# Substitutions in a minibinder against Orientia purine nucleoside phosphoramidase

The starting design is a 93-residue minibinder that lays its third strand alongside a strand of the target, purine nucleoside phosphoramidase from Orientia.

Target: MSIVTKSLSYDRNNVFAKILRNELSANIVYKDNKILAFHDINPIASTHILVIPNGEYIDYCDFLSKASSDDICHYFSTINSMVKQFKLDQSGFKLVTHNGKGGGQEIPHFHTHIISNQKIESN

Starting design: SKLEVKVTYDEEKDQVNVEFKDADGKPVDNPYIILITEDNITLSLKQNDDFTPEQYLDAFKGVEVLEEEVSDDGWVSVTFPKSAANFTATITN

Predicted starting complex, target first:
């Protein structure tokens, strides 16, 4: 006898899914065939960037359980490339993932916040 | 080899769009980074093995480029004013 357990399925109507399909615009910071990064529309600091995989992963655990090792490595290597290009590796940053209800996750598509009190500059 | 880069700037949204095409005119992917400041845009392109950094920079000679950078980890960056941010550049070897 099972307790009723509902598997959450990926909701393709979430705002990040719409951005990935070009149904909503975003202020793009980084793009390749696997990763999209863009500015948060309601930033909480001088730098606030969202990084998402293109794949349909609901949260951190879904990503780590279902993505290939190469895709997981590429995701975090891409974050490293962005922070180095913006000199945030020198000035400082934090990475935040809000996971599930208890973590305050509002968009059911795995994402990482890059947050810094330092303004990003090319030089 | 040939890589065409089309850059457009939406002034109302303060957003940059970047598209790439190969020699046959087919859309392709190329990793890129965009930095937007008050007056300027920096476009960084991930170098692939088909082109030298100089060939990337040569492609932007028709653009008002304010600064150029080639990173040790394979990024070629050009900085241009928002007023110059609607162009097509072609990288050739």
């Amino acid at each position: 006898m099972s307790i009723v357990t509902k598997s959450l399925s990926y909701d393709r109507n979430n705002v990040f899914a719409k951005i990935l399909r070009n149904e909503l615009s975003a202020n793009i910071v980084y793009k390749d065939n696997k990763i999209l990064a863009f500015h948060d529309i309601n930033p909480i600091a001088s730098t606030h960037i969202l990084v998402i995989p293109n794949g349909e992963y609901i949260d951190y655990c879904d990503f780590l359980s279902k993505a290939s090792s190469d895709d997981i490595c590429h995701y975090f290597s891409t974050i490293n490339s962005m922070v180095k290009q913006f000199k945030l590796d020198q000035s400082g940053f934090k990475l935040v993932t809000h996971n599930g209800k208890g973590g305050g996750q509002e968009i059911p598509h795995f994402h990482t916040h890059i947050i810094s009190n330092q303004k990003i500059e090319s030089n | 080899s040939k890589l065409e880069v089309k850059v457009t700037y939406d002034e109302e949204k303060d957003q940059v769009n970047v598209e790439f095409k190969d020699a046959d005119g087919k859309p392709v992917d190329n990793p890129y980074i965009i930095l937007i400041t008050e007056d300027n845009i920096t476009l960084s392109l991930k170098q692939n093995d088909d082109f030298t950094p100089e060939q990337y920079l040569d492609a932007f000679k028709g653009v008002e480029v304010l600064e150029e950078e080639v990173s040790d980890d394979g990024w070629v960056s050009v900085t241009f004013p928002k007023s110059a941010a609607n162009f097509t550049a072609t990288i050739t070897n």

Binder Tyr32 and Ile34 form backbone hydrogen bonds with target Lys31 and Val29. Other binder residues meet the target's helix around Gln85 and its C-terminal tail. Every structure and binding outcome here is computed, and none has been measured. Each design adds substitutions to the running best, initially the starting design.

## P31A+Y32K+S44G

Binder Pro31 rests against target Tyr30 and Asp32, Tyr32 against target Ile28 and Lys31, and Ser44 hydrogen-bonds to target Gln85. Do these substitutions do anything to binding?

Yes, they greatly weaken predicted binding. The design cannot be placed reliably on the target, and the three effects cannot be separated.

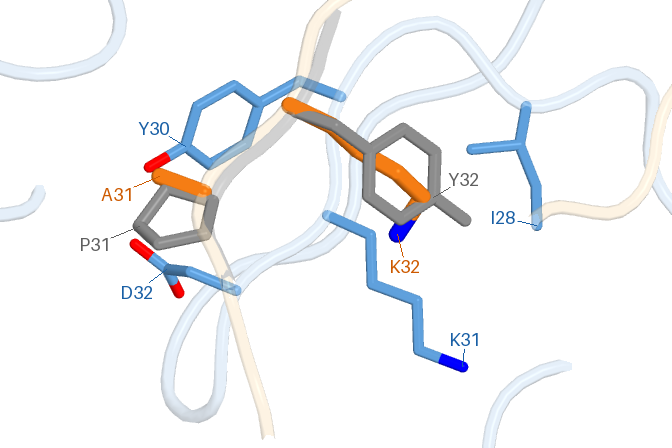
Y32K and P31A, overlaid on the earlier pose near target Ile28, Tyr30, Lys31 and Asp32, with old side chains gray, new ones orange and target residues blue. Only one of the repeated predictions is pictured each time, with dashes for its possible hydrogen bonds; the text counts only contacts that most of the models share.

## I34A+E67M

Binder Ile34 pairs with target Val29, and Glu67 hydrogen-bonds to target Asn123. Does this variant retain less affinity than the running best?

Yes, it is predicted to retain less. Ala34 keeps the backbone pairing, while Met67 only touches Asn123. Alanine's poorer strand propensity or the lost hydrogen bond could be responsible.

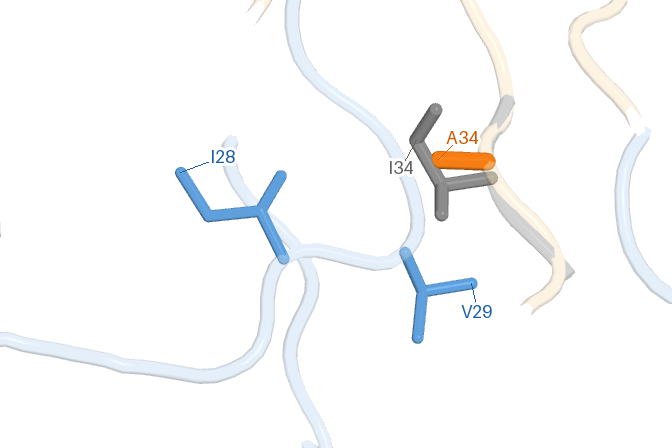
I34A beside target Ile28 and Val29.

## Q47Y

Binder Gln47 lies in a loop with no lasting target contact. How does tyrosine there affect recognition?

Predicted recognition is essentially the same. Tyr47 also stays clear of the target, and binder Glu67 loses its bond to target Asn123 without evident cost.

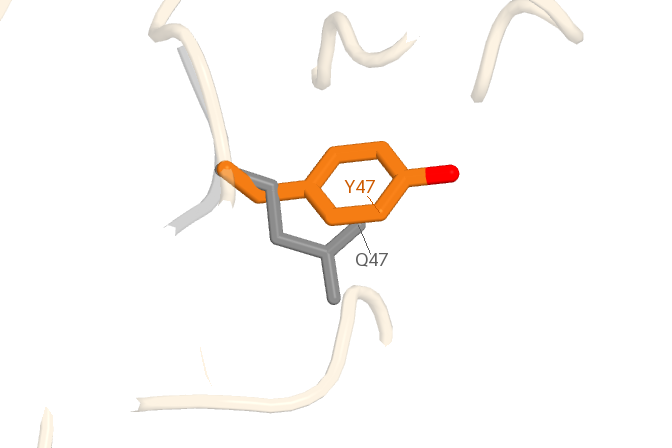
Q47Y, with no target residue close enough to draw.

## I33E

Binder Ile33 nestles against target Tyr30, Gln85 and Phe86. Does glutamate make a better, worse or equivalent binder?

A far worse one, by prediction. Glu33 only grazes Tyr30, the pose shifts, and contacts with the target's helix and tail disappear. This largely aromatic patch probably resists burying a charge.

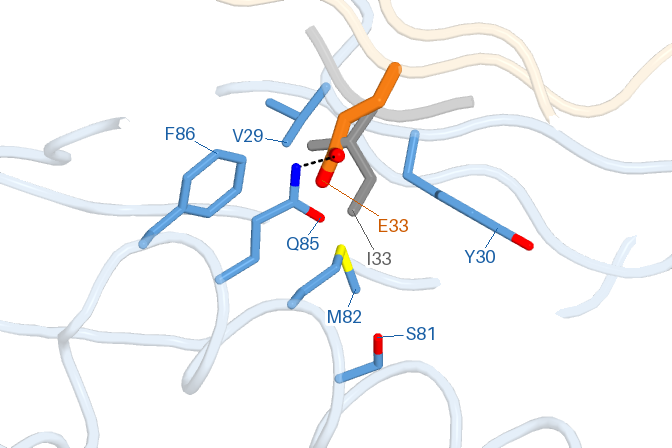
I33E facing target Tyr30, Gln85 and Phe86.

## N30Y+L35Q+D73E

Binder Asn30 brushes target Lys31, Leu35 lies against the tail at Ile120 to Ser122, and Asp73 forms a salt bridge with target Lys84. Does this combination change binding?

Yes, predicted binding strengthens, making this the running best. Gln35 meets target Phe86 and hydrogen-bonds to the Glu121 backbone, while binder Tyr30 and Glu73 make only glancing contact. Glutamine may suit the tail's polar backbone, though its effect is not isolated.

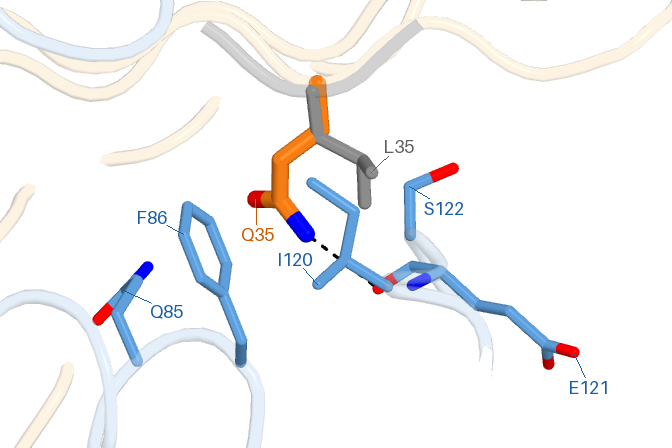
L35Q near target Phe86, Ile120, Glu121 and Ser122.

## T37S

Binder Thr37, in a loop, just reaches target Ser122. Does the serine variant retain less affinity?

No, it is predicted to hold more and becomes the running best. Ser37 settles against Ser122, and binder Gln35 and Asn40 gain hydrogen bonds to the tail's backbone. Removing a methyl group may let the tail approach more closely.

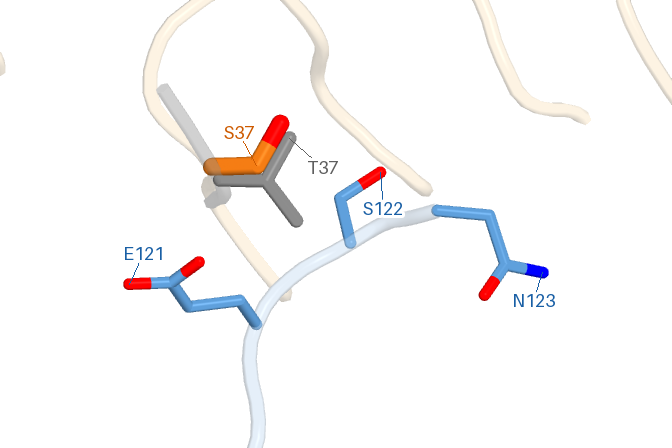
T37S beside target Glu121, Ser122 and Asn123.

## I33M+Y56I

Binder Ile33 contacts target Tyr30, Gln85 and Phe86, whereas helical Tyr56 has no regular target contact. What happens to recognition?

Predicted recognition improves, and both substitutions are carried forward. Met33 keeps those contacts and also reaches target Ser81 and Met82. Binder Ser37 replaces Thr42 in hydrogen-bonding to target Ser122. Flexible methionine plausibly fills the patch better, although Ile56 could contribute from outside the interface.

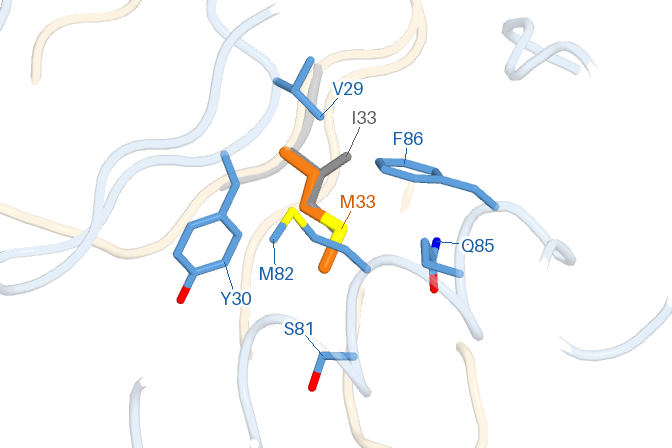
I33M among target Tyr30, Ser81, Met82, Gln85 and Phe86.

## D14I+P31K+I34M

Binder Asp14 grazes target Asn27, Pro31 rests on target Asp32, and Ile34 pairs with target Val29. Is this variant better, worse or equivalent?

It is predicted to be far worse. Binder Lys31 touches target Tyr30 and Asp32, Ile14 and Met34 change little, and Gln15 leaves target Asn27. Losing proline's rigidity is one possible cause.

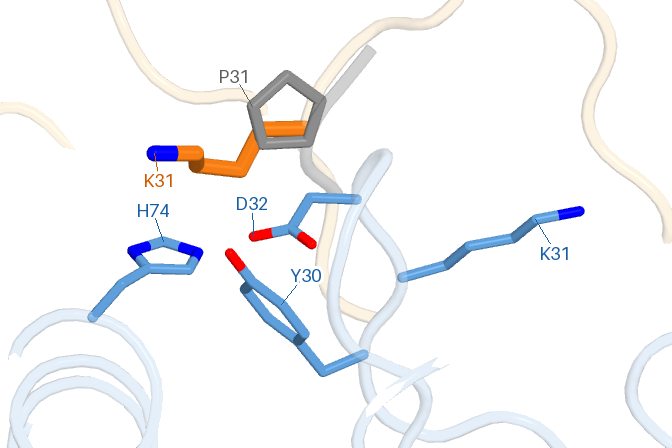
P31K near target Tyr30, Lys31 and Asp32.

## D14N+Q15H+T79L

Binder Asp14 and Gln15 sit at target Asn27, and Thr79 skims target Asn123. Do these substitutions alter binding?

Not really: the prediction is neutral. His15 spreads across target Ser25 to Asn27 and bonds to the Ala26 backbone, but binder Ser37 loses its bonds to target Ser122. Gains and losses may cancel.

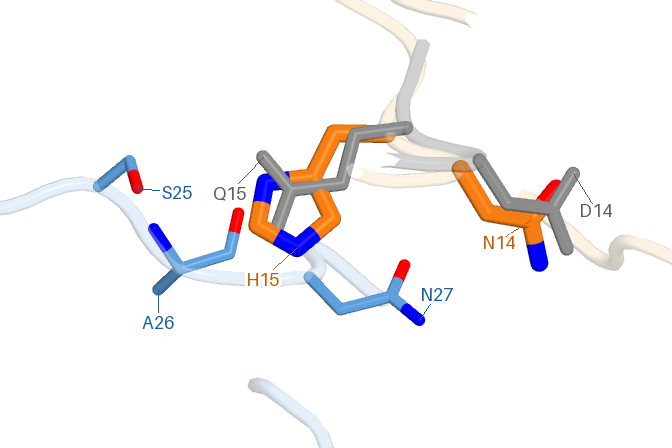
Q15H and D14N beside target Ser25, Ala26 and Asn27.

## P31F+S37E+E67D

Binder Pro31 touches target Asp32, Ser37 hydrogen-bonds to target Ser122, and Glu67 lies against target Asn123. Does this variant retain less affinity?

Yes, far less in the prediction. Glu37 and Asp67 both bond to the tail, and Phe31 extends to target Asn33, but binder Met33 loses target Ser81. Replacing proline is again suspect, though not isolated.

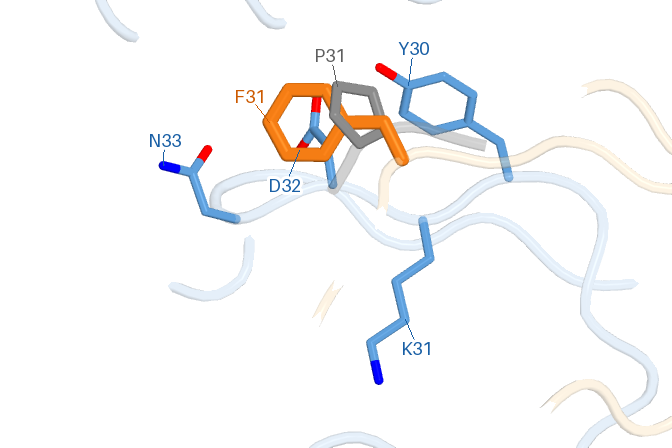
P31F near target Asp32 and Asn33.

## Y32F

Binder Tyr32 leans on target Ile28 and Lys31, pairing with the latter's backbone. How does removing its hydroxyl affect recognition?

Predicted recognition is essentially unchanged. Phe32 preserves these contacts, suggesting that the ring and backbone do the work.

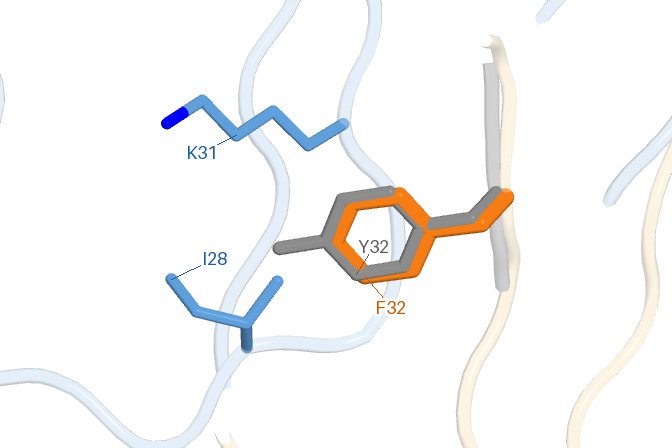
Y32F against target Ile28 and Lys31.

## P31V

Binder Pro31 sits on target Asp32, just before the pairing strand. Is valine better, worse or equivalent?

It is predicted to be far worse, this time with no accompanying substitution. Val31 touches target Tyr30 and Asp32, yet binder Asp29 leaves target Asn33, and backbone bonds to target Ser122 disappear. Proline probably holds the loop in a shape that positions the strand.

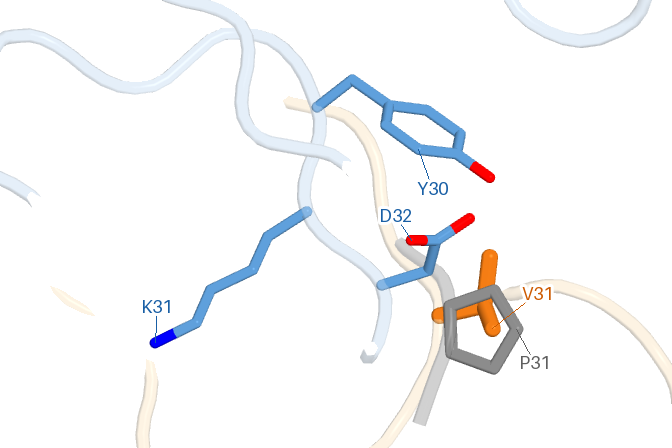
P31V near target Tyr30, Lys31 and Asp32.

## Q15Y+P31Y+T79Q

Binder Gln15 contacts target Asn27, Pro31 contacts target Asp32, and Thr79 skims target Asn123. Does this trio affect binding?

Yes, modelled binding weakens sharply. Tyr15 and Tyr31 cover more target surface, and Gln79 bonds to target Ser122 while Ser37 lets go. The result fits the other proline replacements.

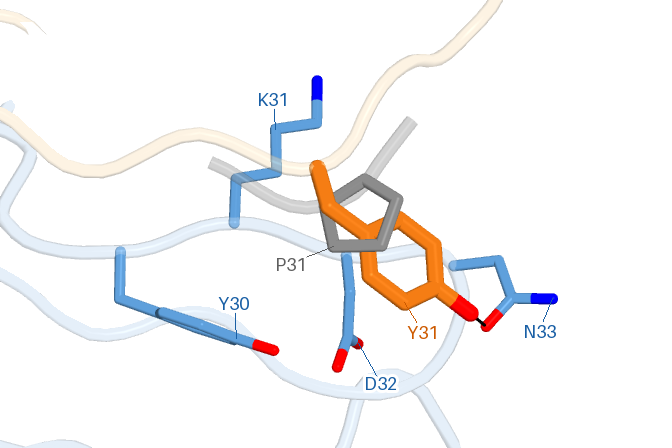
P31Y near target Asp32 and Asn33.

## Q15K+T42R+E73D

Binder Gln15 meets target Asn27, Thr42 meets target Ser122, and Glu73 forms a salt bridge with target Lys84 in the running best. Does this variant retain less affinity?

No, predicted affinity is about the same. Arg42 keeps its contact, Lys15 touches only lightly, and Asp73 makes no salt bridge, so that bridge appears dispensable.

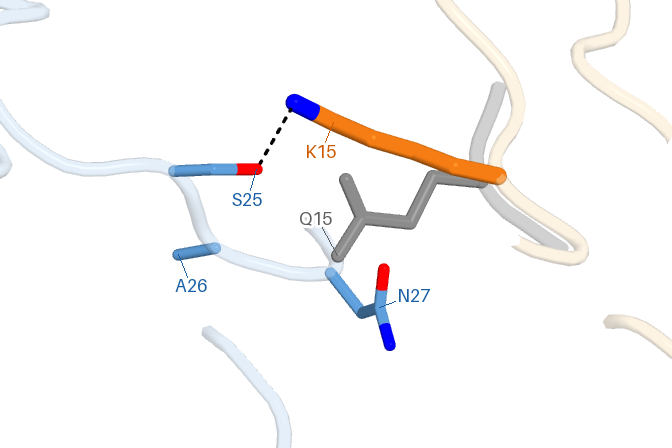
Q15K beside target Ser25, Ala26 and Asn27.

## I34R

Binder Ile34 holds target Val29 through its backbone. What does arginine do to recognition?

Predicted recognition suffers badly. Arg34 keeps the pairing and adds hydrogen bonds to target Asn27 and the Ile28 backbone, but binder Gln15 and Pro31 lose their contacts. A long, charged side chain may unsettle the neighboring fit.

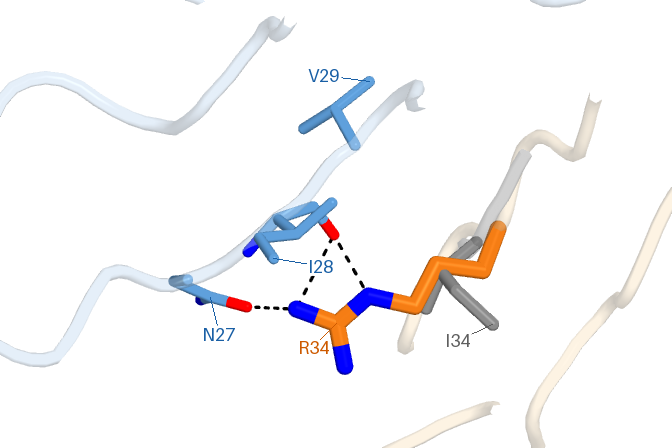
I34R beside target Asn27, Ile28 and Val29.

## D29P+I34L+Q35A

Binder Asp29 touches target Asn33, Ile34 pairs with target Val29, and Gln35 lies against target Phe86 and Ser122. Better, worse or equivalent?

The prediction is about equivalent. Pro29 and Leu34 keep their predecessors' contacts, while Ala35 makes only faint ones. Leucine seems an adequate hydrophobic substitute, and glutamine at 35 is apparently not essential.

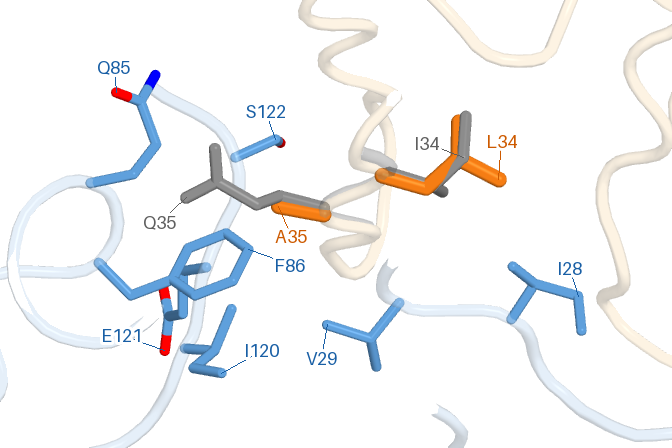
Q35A and I34L near target Val29, Phe86 and Ser122.

## Q35F+I41T+E73N

Binder Gln35 meets target Phe86 and Ser122, Ile41 brushes Ser122, and Glu73 bridges to target Lys84. Do these substitutions change binding?

Yes, predicted binding falls steeply. Phe35 lies against target Ile120 to Ser122, binder Ser37 and Asn40 lose their bonds to Ser122, Thr41 drifts from the target, and Asn73 forms no salt bridge. The bulky ring may displace the tail, but the other substitutions could share responsibility.

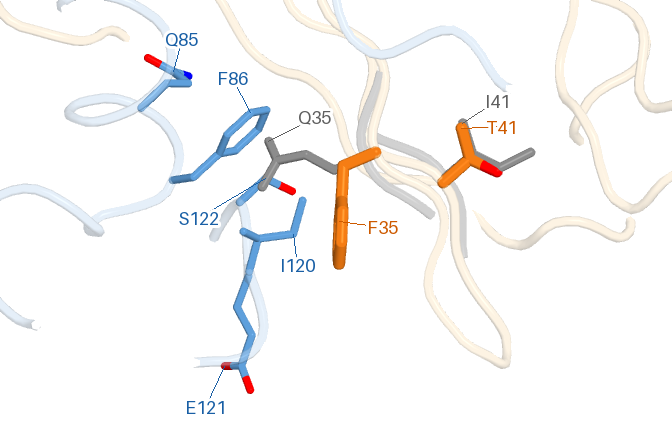
Q35F and I41T near target Phe86, Ile120, Glu121 and Ser122.

## What this target wants from a binder

The overall best carries N30Y+I33M+L35Q+T37S+Y56I+D73E. It has a confidently modelled interface and is predicted to bind far better than the starting design.

Final design: SKLEVKVTYDEEKDQVNVEFKDADGKPVDYPYMIQISEDNITLSLKQNDDFTPEQILDAFKGVEVLEEEVSDEGWVSVTFPKSAANFTATITN

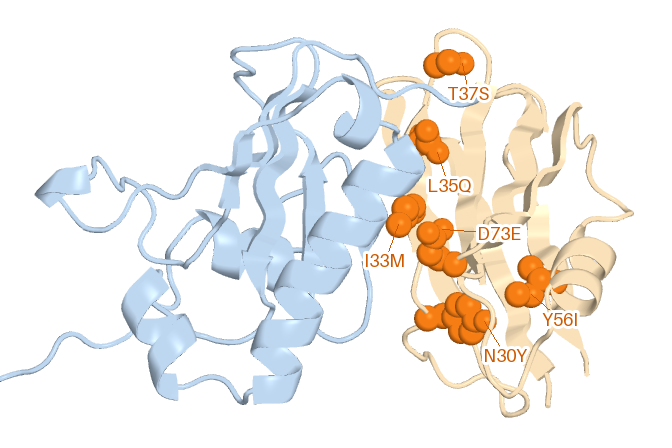
The final complex, with the target pale blue, the binder pale orange and side chains that differ from the start as orange spheres.

The predictions favor a binder strand paired with target Val29 and Lys31 and preceded by Pro31, whose every replacement comes with a large loss. Along that strand, they favor an aromatic ring at 32, methionine at 33 against the patch around target Tyr30 and Phe86, and isoleucine or leucine at 34. Beside target Ser122, they prefer serine to threonine at binder position 37, and accept glutamine or alanine at 35.

Binder positions 15, 42, 47 and 73 look more forgiving. The predictions argue against glutamate at 33, arginine at 34 and, less certainly, a bulky ring at 35. Extra contacts at the rim do not appear to make up for disturbing the central strand.